The target is a polymerase beta nucleotidyltransferase domain-containing protein from Pseudomonadota.

Target sequence: MHAALETLTLSPEQLEIIRQILHRHVPQYAVWAFGSRTKGTAKPYSDLDLAVITTREPLPLSVHADLTDAFSESDLPWKVDLADWQLLSEAFRTEIAKHYVVLQKADKTNRLPENPRPPKH

Starting nanobody, numbered sequentially along the chain: QVQLQESGGGLVQPGGSLRLSCAASGSISGIWILGWYRQPPGKQREWVATITSSGGTDYADSVKGRFAISRDNAKNTVYLQMNDLKPEDTAVYYCNAISADDESWGQGTQVTVSS

A model of the two together, with the target as the first chain:
């Protein structure tokens, strides 16, 4: 059951950072937030738990790495934990599905991703 | 887009049984998670039961051992068998379907457990 976006314990500025990173790197995938920040139990530095809703195959390793790096280099004050839906157990998928927030809907137009970011170093 | 329609609700005495059905207007083969939720009078909607595409099931503690979820993929139908019904099971029951692209809900069916 998806919950309203307003239930996320994020500032509007943090939400915009997250949405821009997700749209730049994985515009073709839905992304759901789950865990403590969706349930009102988050501590100030709790992780943000995101599931990238893959349907046929896991994300390519390069896409996953670039997405992780983008969050690490961002101004977000806490860690973003990325889950790949195809790699999750059925038990974990059903737990996520009980309470989640939709951060991004899938773009079925199969848009080309933006250019990769430069290496960190 | 799948459309969902519940049926089988009604008035039943405590200790009675009902079977709810949820008919889908299209194929459920792409649906990852099917479930039942309920909304008791004056309360928020709460999770009741889930069935996965592989047939794995899970239940809320309040209904475990009394309710059974099942699916018939050939008929595009999900069922909820409710046994040993109690007044606290009184609610509108909703069928739910979750896929990559969408979350779909039925309109609900009323179950009333009263002596």
């Amino acid at each position: 059951m998806h919950a309203a976006l307003e239930t996320l314990t994020l500032s509007p500025e943090q939400l915009e950072i997250i949405r821009q990173i997700l749209h730049r790197h994985v515009p073709q995938y839905a992304v759901w937030a789950f865990g403590s920040r969706t349930k009102g139990t988050a501590k100030p530095y709790s992780d943000l738990d995101l599931a990238v809703i893959t349907t046929r195959e896991p994300l390519p390793l390069s896409v996953h790495a670039d997405l992780t790096d983008a969050f690490s280099e961002s101004d977000l004050p806490w860690k973003v934990d990325l889950a790949d839906w195809q790699l999750l157990s059925e038990a974990f998928r059903t737990e996520i599905a009980k309470h989640y927030v939709v951060l991004q809907k899938a773009d079925k137009t199969n848009r080309l991703p933006e250019n990769p970011r430069p290496p960190k170093h | 887009q799948v459309q969902l329609q519940e049926s089988g609700g009604g008035l039943v005495q405590p200790g009675g049984s009902l079977r709810l059905s949820c008919a889908a207007s299209g194929s459920i083969s792409g649906i990852w998670i099917l479930g039942w939720y309920r909304q008791p009078p004056g309360k928020q909607r709460e999770w009741v039961a889930t069935i996965t595409s592989s047939g794995g099931t899970d239940y809320a503690d309040s209904v475990k051992g009394r309710f059974a979820i099942s699916r018939d993929n050939a008929k595009n139908t999900v069922y909820l068998q409710m046994n040993d019904l109690k007044p606290e099971d009184t609610a509108v029951y909703y069928c739910n379907a979750i896929s990559a692209d969408d979350e779909s809900w039925g309109q609900g069916t009323q179950v009333t457990v009263s002596s």

All structures and binding outcomes here are computed predictions, untested by experiment.

## Design 1

What does Ser54→Asn + Ile98→Val do to the starting nanobody?

Result: Predicted binding is reduced. In the parent sequence, Ser54 in CDR2 hydrogen-bonds to target Glu90, and Ile98 in CDR3 rests against target Trp32. The variant cannot be placed reliably on the target. Asparagine may misalign the hydrogen bond, or the shorter valine may cover less of the ring.

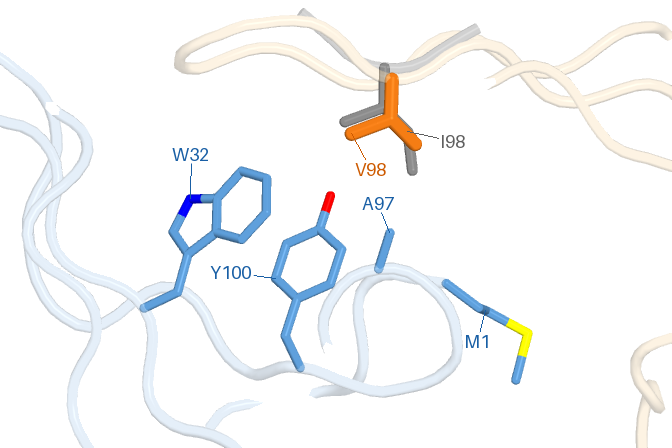
Ile98→Val near target Met1, Trp32, Ala97 and Tyr100, with the old side chain gray, the new one orange and the target's residues blue. The close-ups each come from a single predicted structure, whose polar contacts are dashed; some don't hold up in repeat predictions, and the text doesn't count them.

## Design 2

How does Ala100→Leu + Glu103→Asp, both in CDR3, fare?

Result: This pair is expected to hurt. Ala100 lies against target Thr55, while Glu103 hydrogen-bonds to the backbone of target Met1 and His2 and to the side chains of His2 and Tyr100. The variant's binding mode is uncertain. Aspartate keeps the charge but may fall short of these partners, and leucine could crowd Thr55.

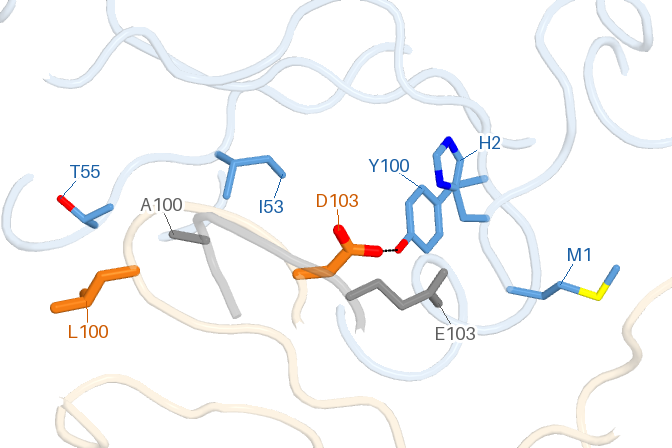
Ala100→Leu + Glu103→Asp near target Met1, His2, Ile53, Thr55 and Tyr100.

## Design 3

What follows from Thr50→Lys in CDR2?

Result: Predicted affinity is lower, and no dependable complex emerges. Thr50 sits against Thr94 on a target helix. A long, charged lysine is probably hard to accommodate where a compact, neutral side chain fits.

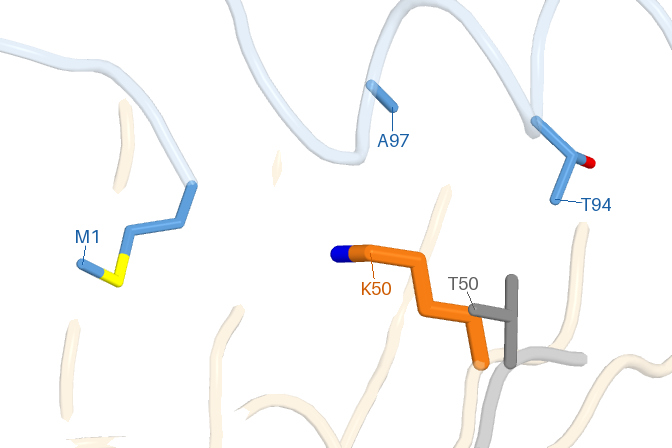
Thr50→Lys near target Met1, Thr94 and Ala97.

## Design 4

How does Thr52→Gln + Ile98→Tyr compare with the parent sequence?

Result: It ranks worse. Thr52 in CDR2 both touches and hydrogen-bonds to target Glu90, and Ile98 meets target Trp32. The variant has no trustworthy placement. Glutamine may carry its polar group too far out, or tyrosine may fit poorly beside Trp32, but the two effects cannot be separated.

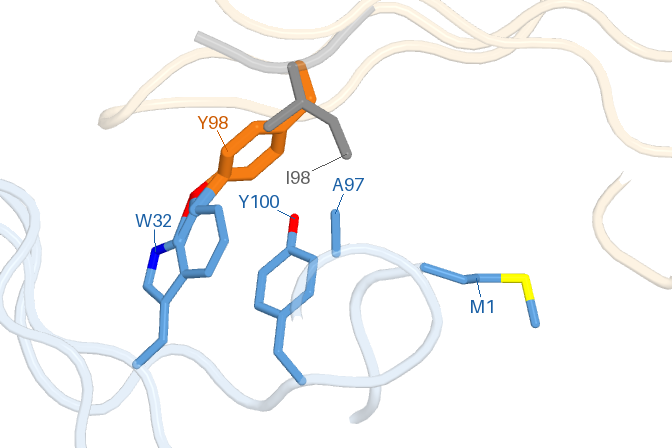
Ile98→Tyr near target Met1, Trp32, Ala97 and Tyr100.

## Design 5

What is the effect of Ser54→Ala alone?

Result: The edit is a predicted loss, leaving the docking uncertain. Alanine lacks the hydroxyl that hydrogen-bonds to target Glu90. Together with the asparagine in design 1, this suggests that the position needs a short, well-placed donor.

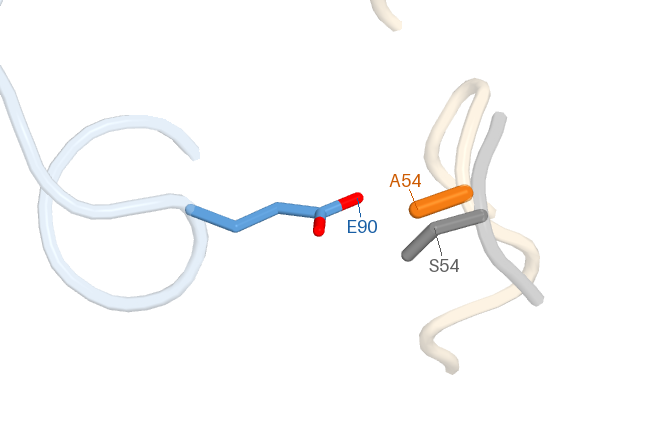
Ser54→Ala beside target Glu90.

## Design 6

What happens with Trp32→Asp + Thr52→Asn?

Result: The design ranks worse. The binder's Trp32, in CDR1, spans target Ile53, Thr55 and Trp85, a largely nonpolar patch that a small, charged aspartate is unlikely to suit. Asparagine may also disturb the bond from Thr52 to target Glu90. With no reliable model of the complex, either edit could be responsible.

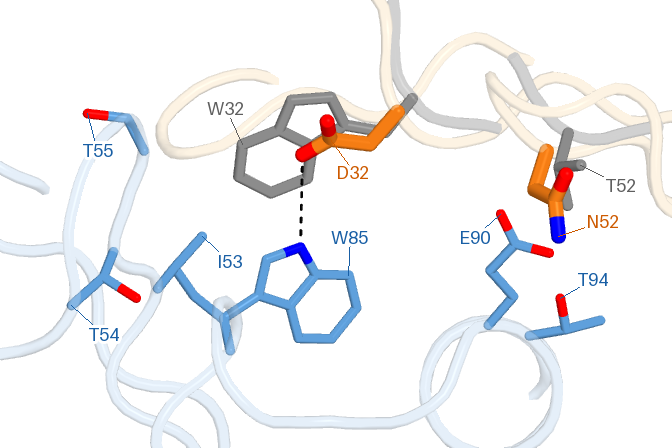
Trp32→Asp + Thr52→Asn near target Ile53, Thr54, Thr55, Trp85, Glu90 and Thr94.

## Design 7

What does Gly56→Ile in CDR2 change?

Result: Predicted binding is improved. Glycine has no consistent contact with the target, whereas isoleucine leans against target Glu90. It plausibly covers the nonpolar stem of the glutamate, next to the existing hydrogen bonds. This design becomes the parent sequence.

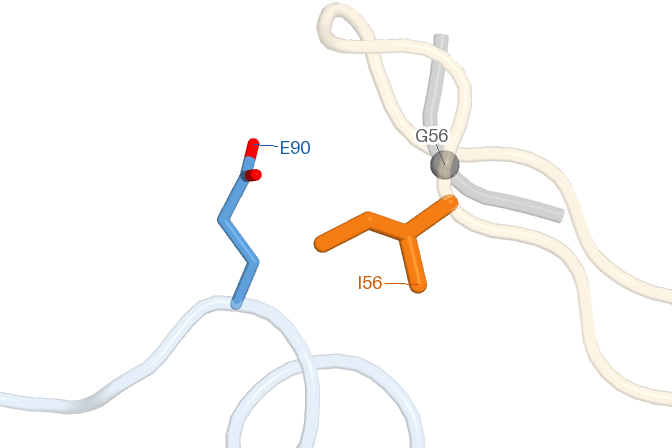
Gly56→Ile beside target Glu90.

## Design 8

How does the new parent sequence respond to Ser29→Ala + Ser53→Ile?

Result: The pair is expected to help, and both edits are kept. Position 29 in CDR1 has no stable target contact before or after, and position 53 in CDR2 only grazes target Glu90 with either side chain. The hydrogen bond from Glu103 to target Tyr100 is lost. These contacts do not explain the gain.

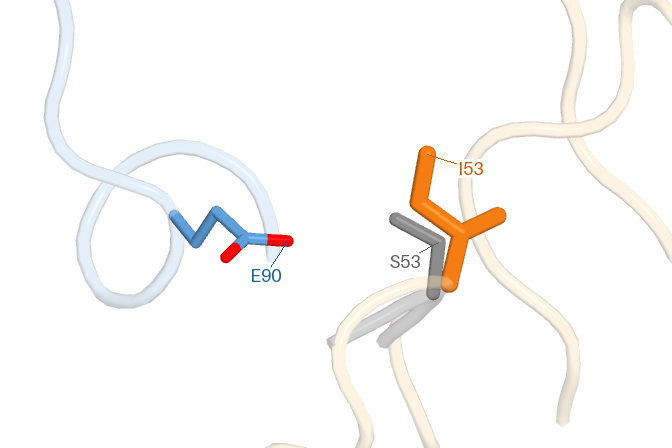
Ser53→Ile beside target Glu90.

## Design 9

What comes of Ile98→Leu?

Result: Predicted affinity is higher. Leucine keeps the contact with Trp32 on a target strand and also reaches Ala97 on a target helix. Framework Tyr37 gains a hydrogen bond to the backbone of that alanine. Moving the branch outward seems to fill this nonpolar site better, and Leu98 is carried forward.

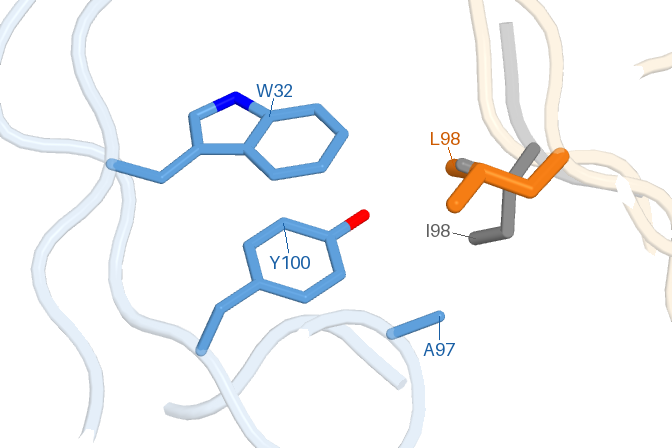
Ile98→Leu near target Trp32, Ala97 and Tyr100.

## Design 10

What if position 53 is reverted, with Ile53→Ser?

Result: Predicted binding is essentially unchanged. Both side chains just brush target Glu90, so their chemistry appears to matter little here. This gives no reason to credit isoleucine for the gain in design 8. The parent sequence keeps Ile53.

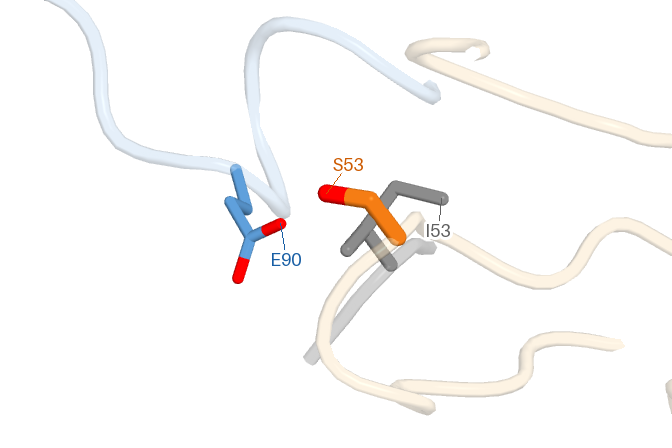
Ile53→Ser beside target Glu90.

## Design 11

How does Leu98→Phe compare?

Result: It ranks about level with the parent sequence, which keeps Leu98. Phenylalanine retains target Trp32 and Ala97 and adds target Tyr100, but Tyr37 loses its bond to the Ala97 backbone. In CDR1, the binder's Trp32 trades target Ile53 for Arg93, and Ile33 leaves Arg93. The binder's Asp101 picks up target Ala30 and Trp32. The ring seems to fit through rearrangements whose gains and losses cancel.

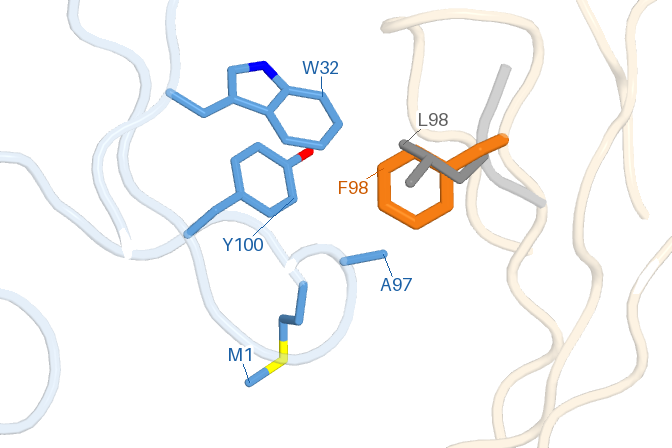
Leu98→Phe near target Met1, Trp32, Ala97 and Tyr100.

## Design 12

What is the effect of Leu98→Ile + Ala100→Ser?

Result: This is a predicted gain, and both edits enter the parent sequence. Ile98 touches target Trp32 and Ala97 as leucine does, and Ser100 stays against target Thr55. Elsewhere, Ile33 gains contact with target Trp85, the Ser54 backbone hydrogen-bonds to target Glu90, and Glu103 bonds to target His2, while Ile56 loses touch with Glu90.

The sequence differs from the lower-ranked design 8 only at position 100, which points to serine as useful. A small polar group may suit the neighbouring threonine, although no hydrogen bond between them is seen.

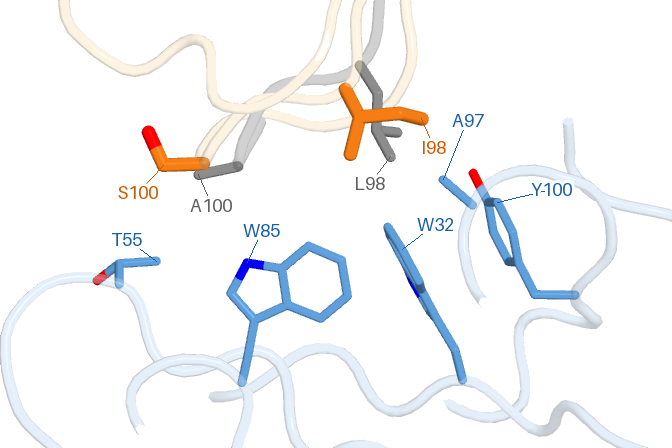
Leu98→Ile + Ala100→Ser near target Trp32, Thr55, Trp85, Ala97 and Tyr100.

## Design 13

What does Ile53→Ser + Asp102→Gly do?

Result: Predicted affinity stays about the same, and neither edit is kept. Position 53 already hydrogen-bonds to target Glu90 through its backbone, and serine adds a side-chain bond. That may offer little to a glutamate already well supplied with donors. Position 102 in CDR3 has no lasting target contact in either form.

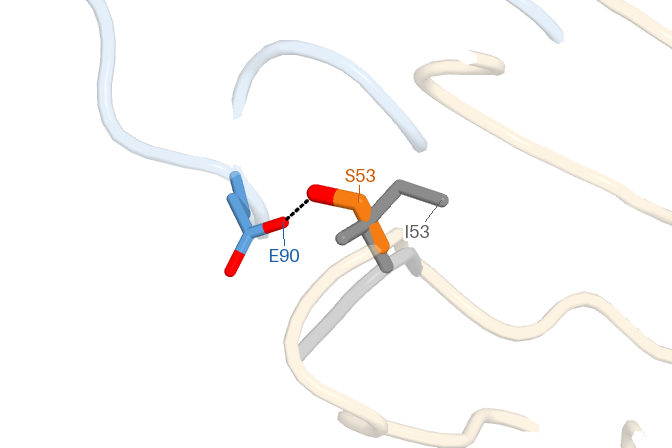
Ile53→Ser next to target Glu90.

## Design 14

How does Ser100→Thr + Asp101→Glu + Asp102→Gly fare?

Result: Predicted binding is improved, and all three edits are carried forward. Threonine preserves the contact with target Thr55. The salt bridge from Asp101 to target Lys108 disappears, and neither Glu101 nor Gly102 holds a steady contact. Ile33 also loses target Trp85, and Glu103 loses a hydrogen bond to target His2. The contacts do not account for the gain, and no single edit can be credited, but the Lys108 bridge appears dispensable.

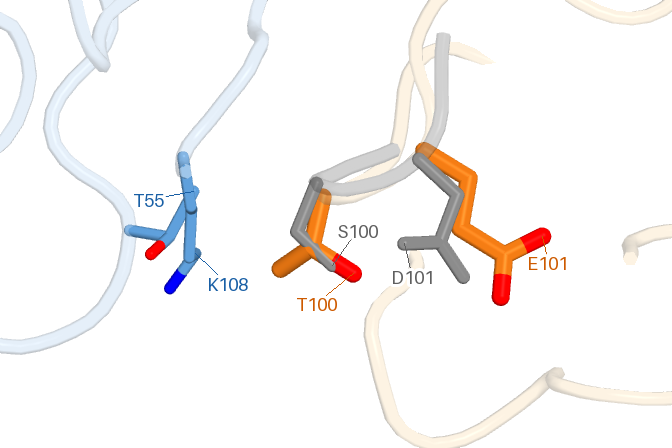
Ser100→Thr + Asp101→Glu near target Thr55 and Lys108.

## Design 15

What follows from Ile33→Pro + Thr100→Val?

Result: The predicted loss is large, with no credible docked arrangement. In the parent sequence, Ile33 lies against target Arg93 and Thr94, and Thr100 against target Thr55. Proline removes a backbone NH and may distort CDR1 next to the binder's Trp32, while valine replaces a hydroxyl with a methyl. Proline looks the more disruptive, but it is not tested alone.

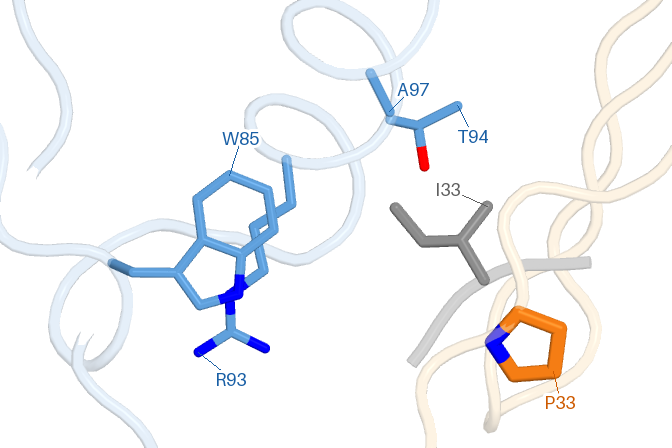
Ile33→Pro near target Trp85, Arg93, Thr94 and Ala97.

## Design 16

What happens with Thr52→Asn + Ile53→Tyr?

Result: The design ranks far worse. Both positions hydrogen-bond to target Glu90 in the parent sequence, Thr52 through its side chain and Ile53 through its backbone. The variant's placement is unreliable. Asparagine could misdirect the first bond, or a bulky tyrosine could displace the loop. Every design that replaces Thr52 ranks worse, though each also carries another edit.

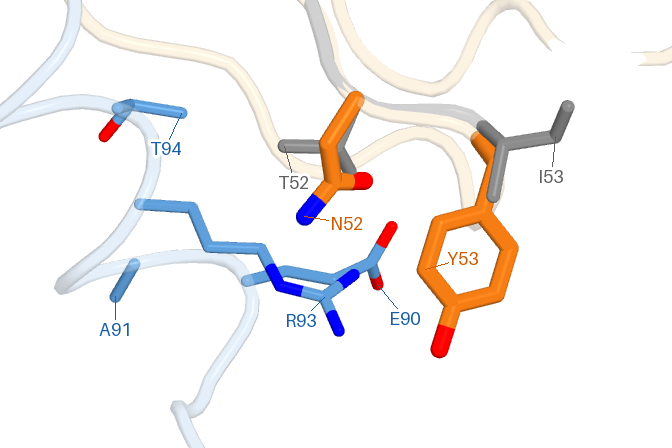
Thr52→Asn + Ile53→Tyr laid onto the earlier design's pose, near target Glu90, Ala91, Arg93 and Thr94.

## Design 17

What is the effect of Asp58→Tyr in CDR2?

Result: Predicted affinity is much lower. Asp58 forms a salt bridge with target Lys98, despite lying near the like charge of target Glu95. Tyrosine removes both interactions and rests on target Thr94 instead. The binder shifts, with Ile33 losing target Thr94 and Ile98 losing target Trp85. The bridge probably outweighs the repulsion, though the ring's bulk may also force the move.

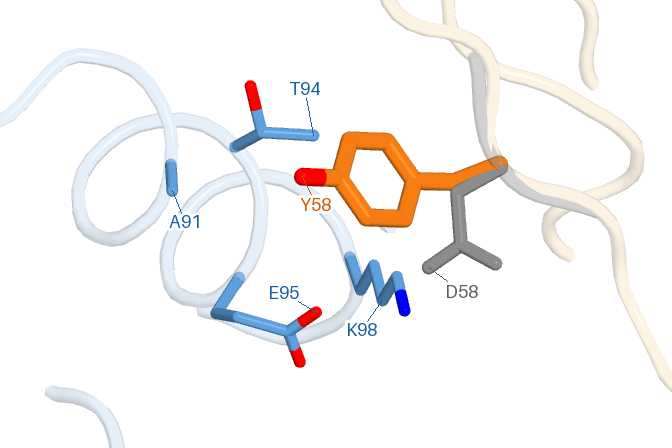
Asp58→Tyr with the old binder laid onto the new pose, near target Ala91, Thr94, Glu95 and Lys98.

## The final design

Design 14 is the best overall. It ranks far better than the start, and its interface is predicted with confidence. Its net edits are Ser29→Ala + Ser53→Ile + Gly56→Ile + Ala100→Thr + Asp101→Glu + Asp102→Gly.

Final sequence: QVQLQESGGGLVQPGGSLRLSCAASGSIAGIWILGWYRQPPGKQREWVATITISGITDYADSVKGRFAISRDNAKNTVYLQMNDLKPEDTAVYYCNAISTEGESWGQGTQVTVSS

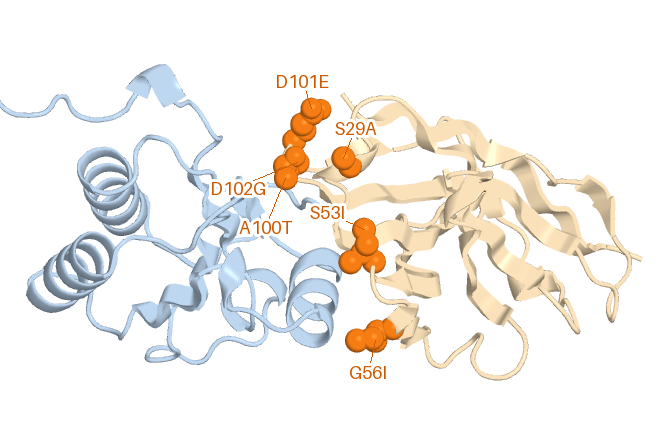
The final complex, with the target pale blue, the binder pale orange and the side chains that differ from the start as orange spheres.

## What the predictions favor

At target Glu90, the predictions favor short hydroxyl donors from the binder's Thr52 and Ser54, backed by the CDR2 backbone. Position 53 accepts serine or isoleucine. Isoleucine is preferred to glycine at 56, although its contact with Glu90 does not persist. Along the same helix, compact Thr50 and Ile33 meet target Thr94, Asp58 pairs with target Lys98, and framework Trp47 lies against that lysine.

The nonpolar contacts center on the binder's Trp32, which covers target Ile53, Thr55 and Trp85, and on position 98, which faces target Trp32, Trp85 and Ala97. Isoleucine, leucine and phenylalanine are all workable at 98. Position 100 favors a small residue such as serine or threonine against target Thr55.

The target's N-terminus is held by the binder's Glu103, whose reach appears useful, with framework Tyr37, Arg45 and Trp105 gathered around target Met1. The salt bridge to target Lys108 seems optional.

The clearest edits to avoid are lysine at 50, alanine at 54 and tyrosine at 58, each a predicted loss on its own. Replacing the binder's Trp32 or Thr52, putting proline at 33 and shortening Glu103 also look unfavorable, though that evidence comes only from combined edits.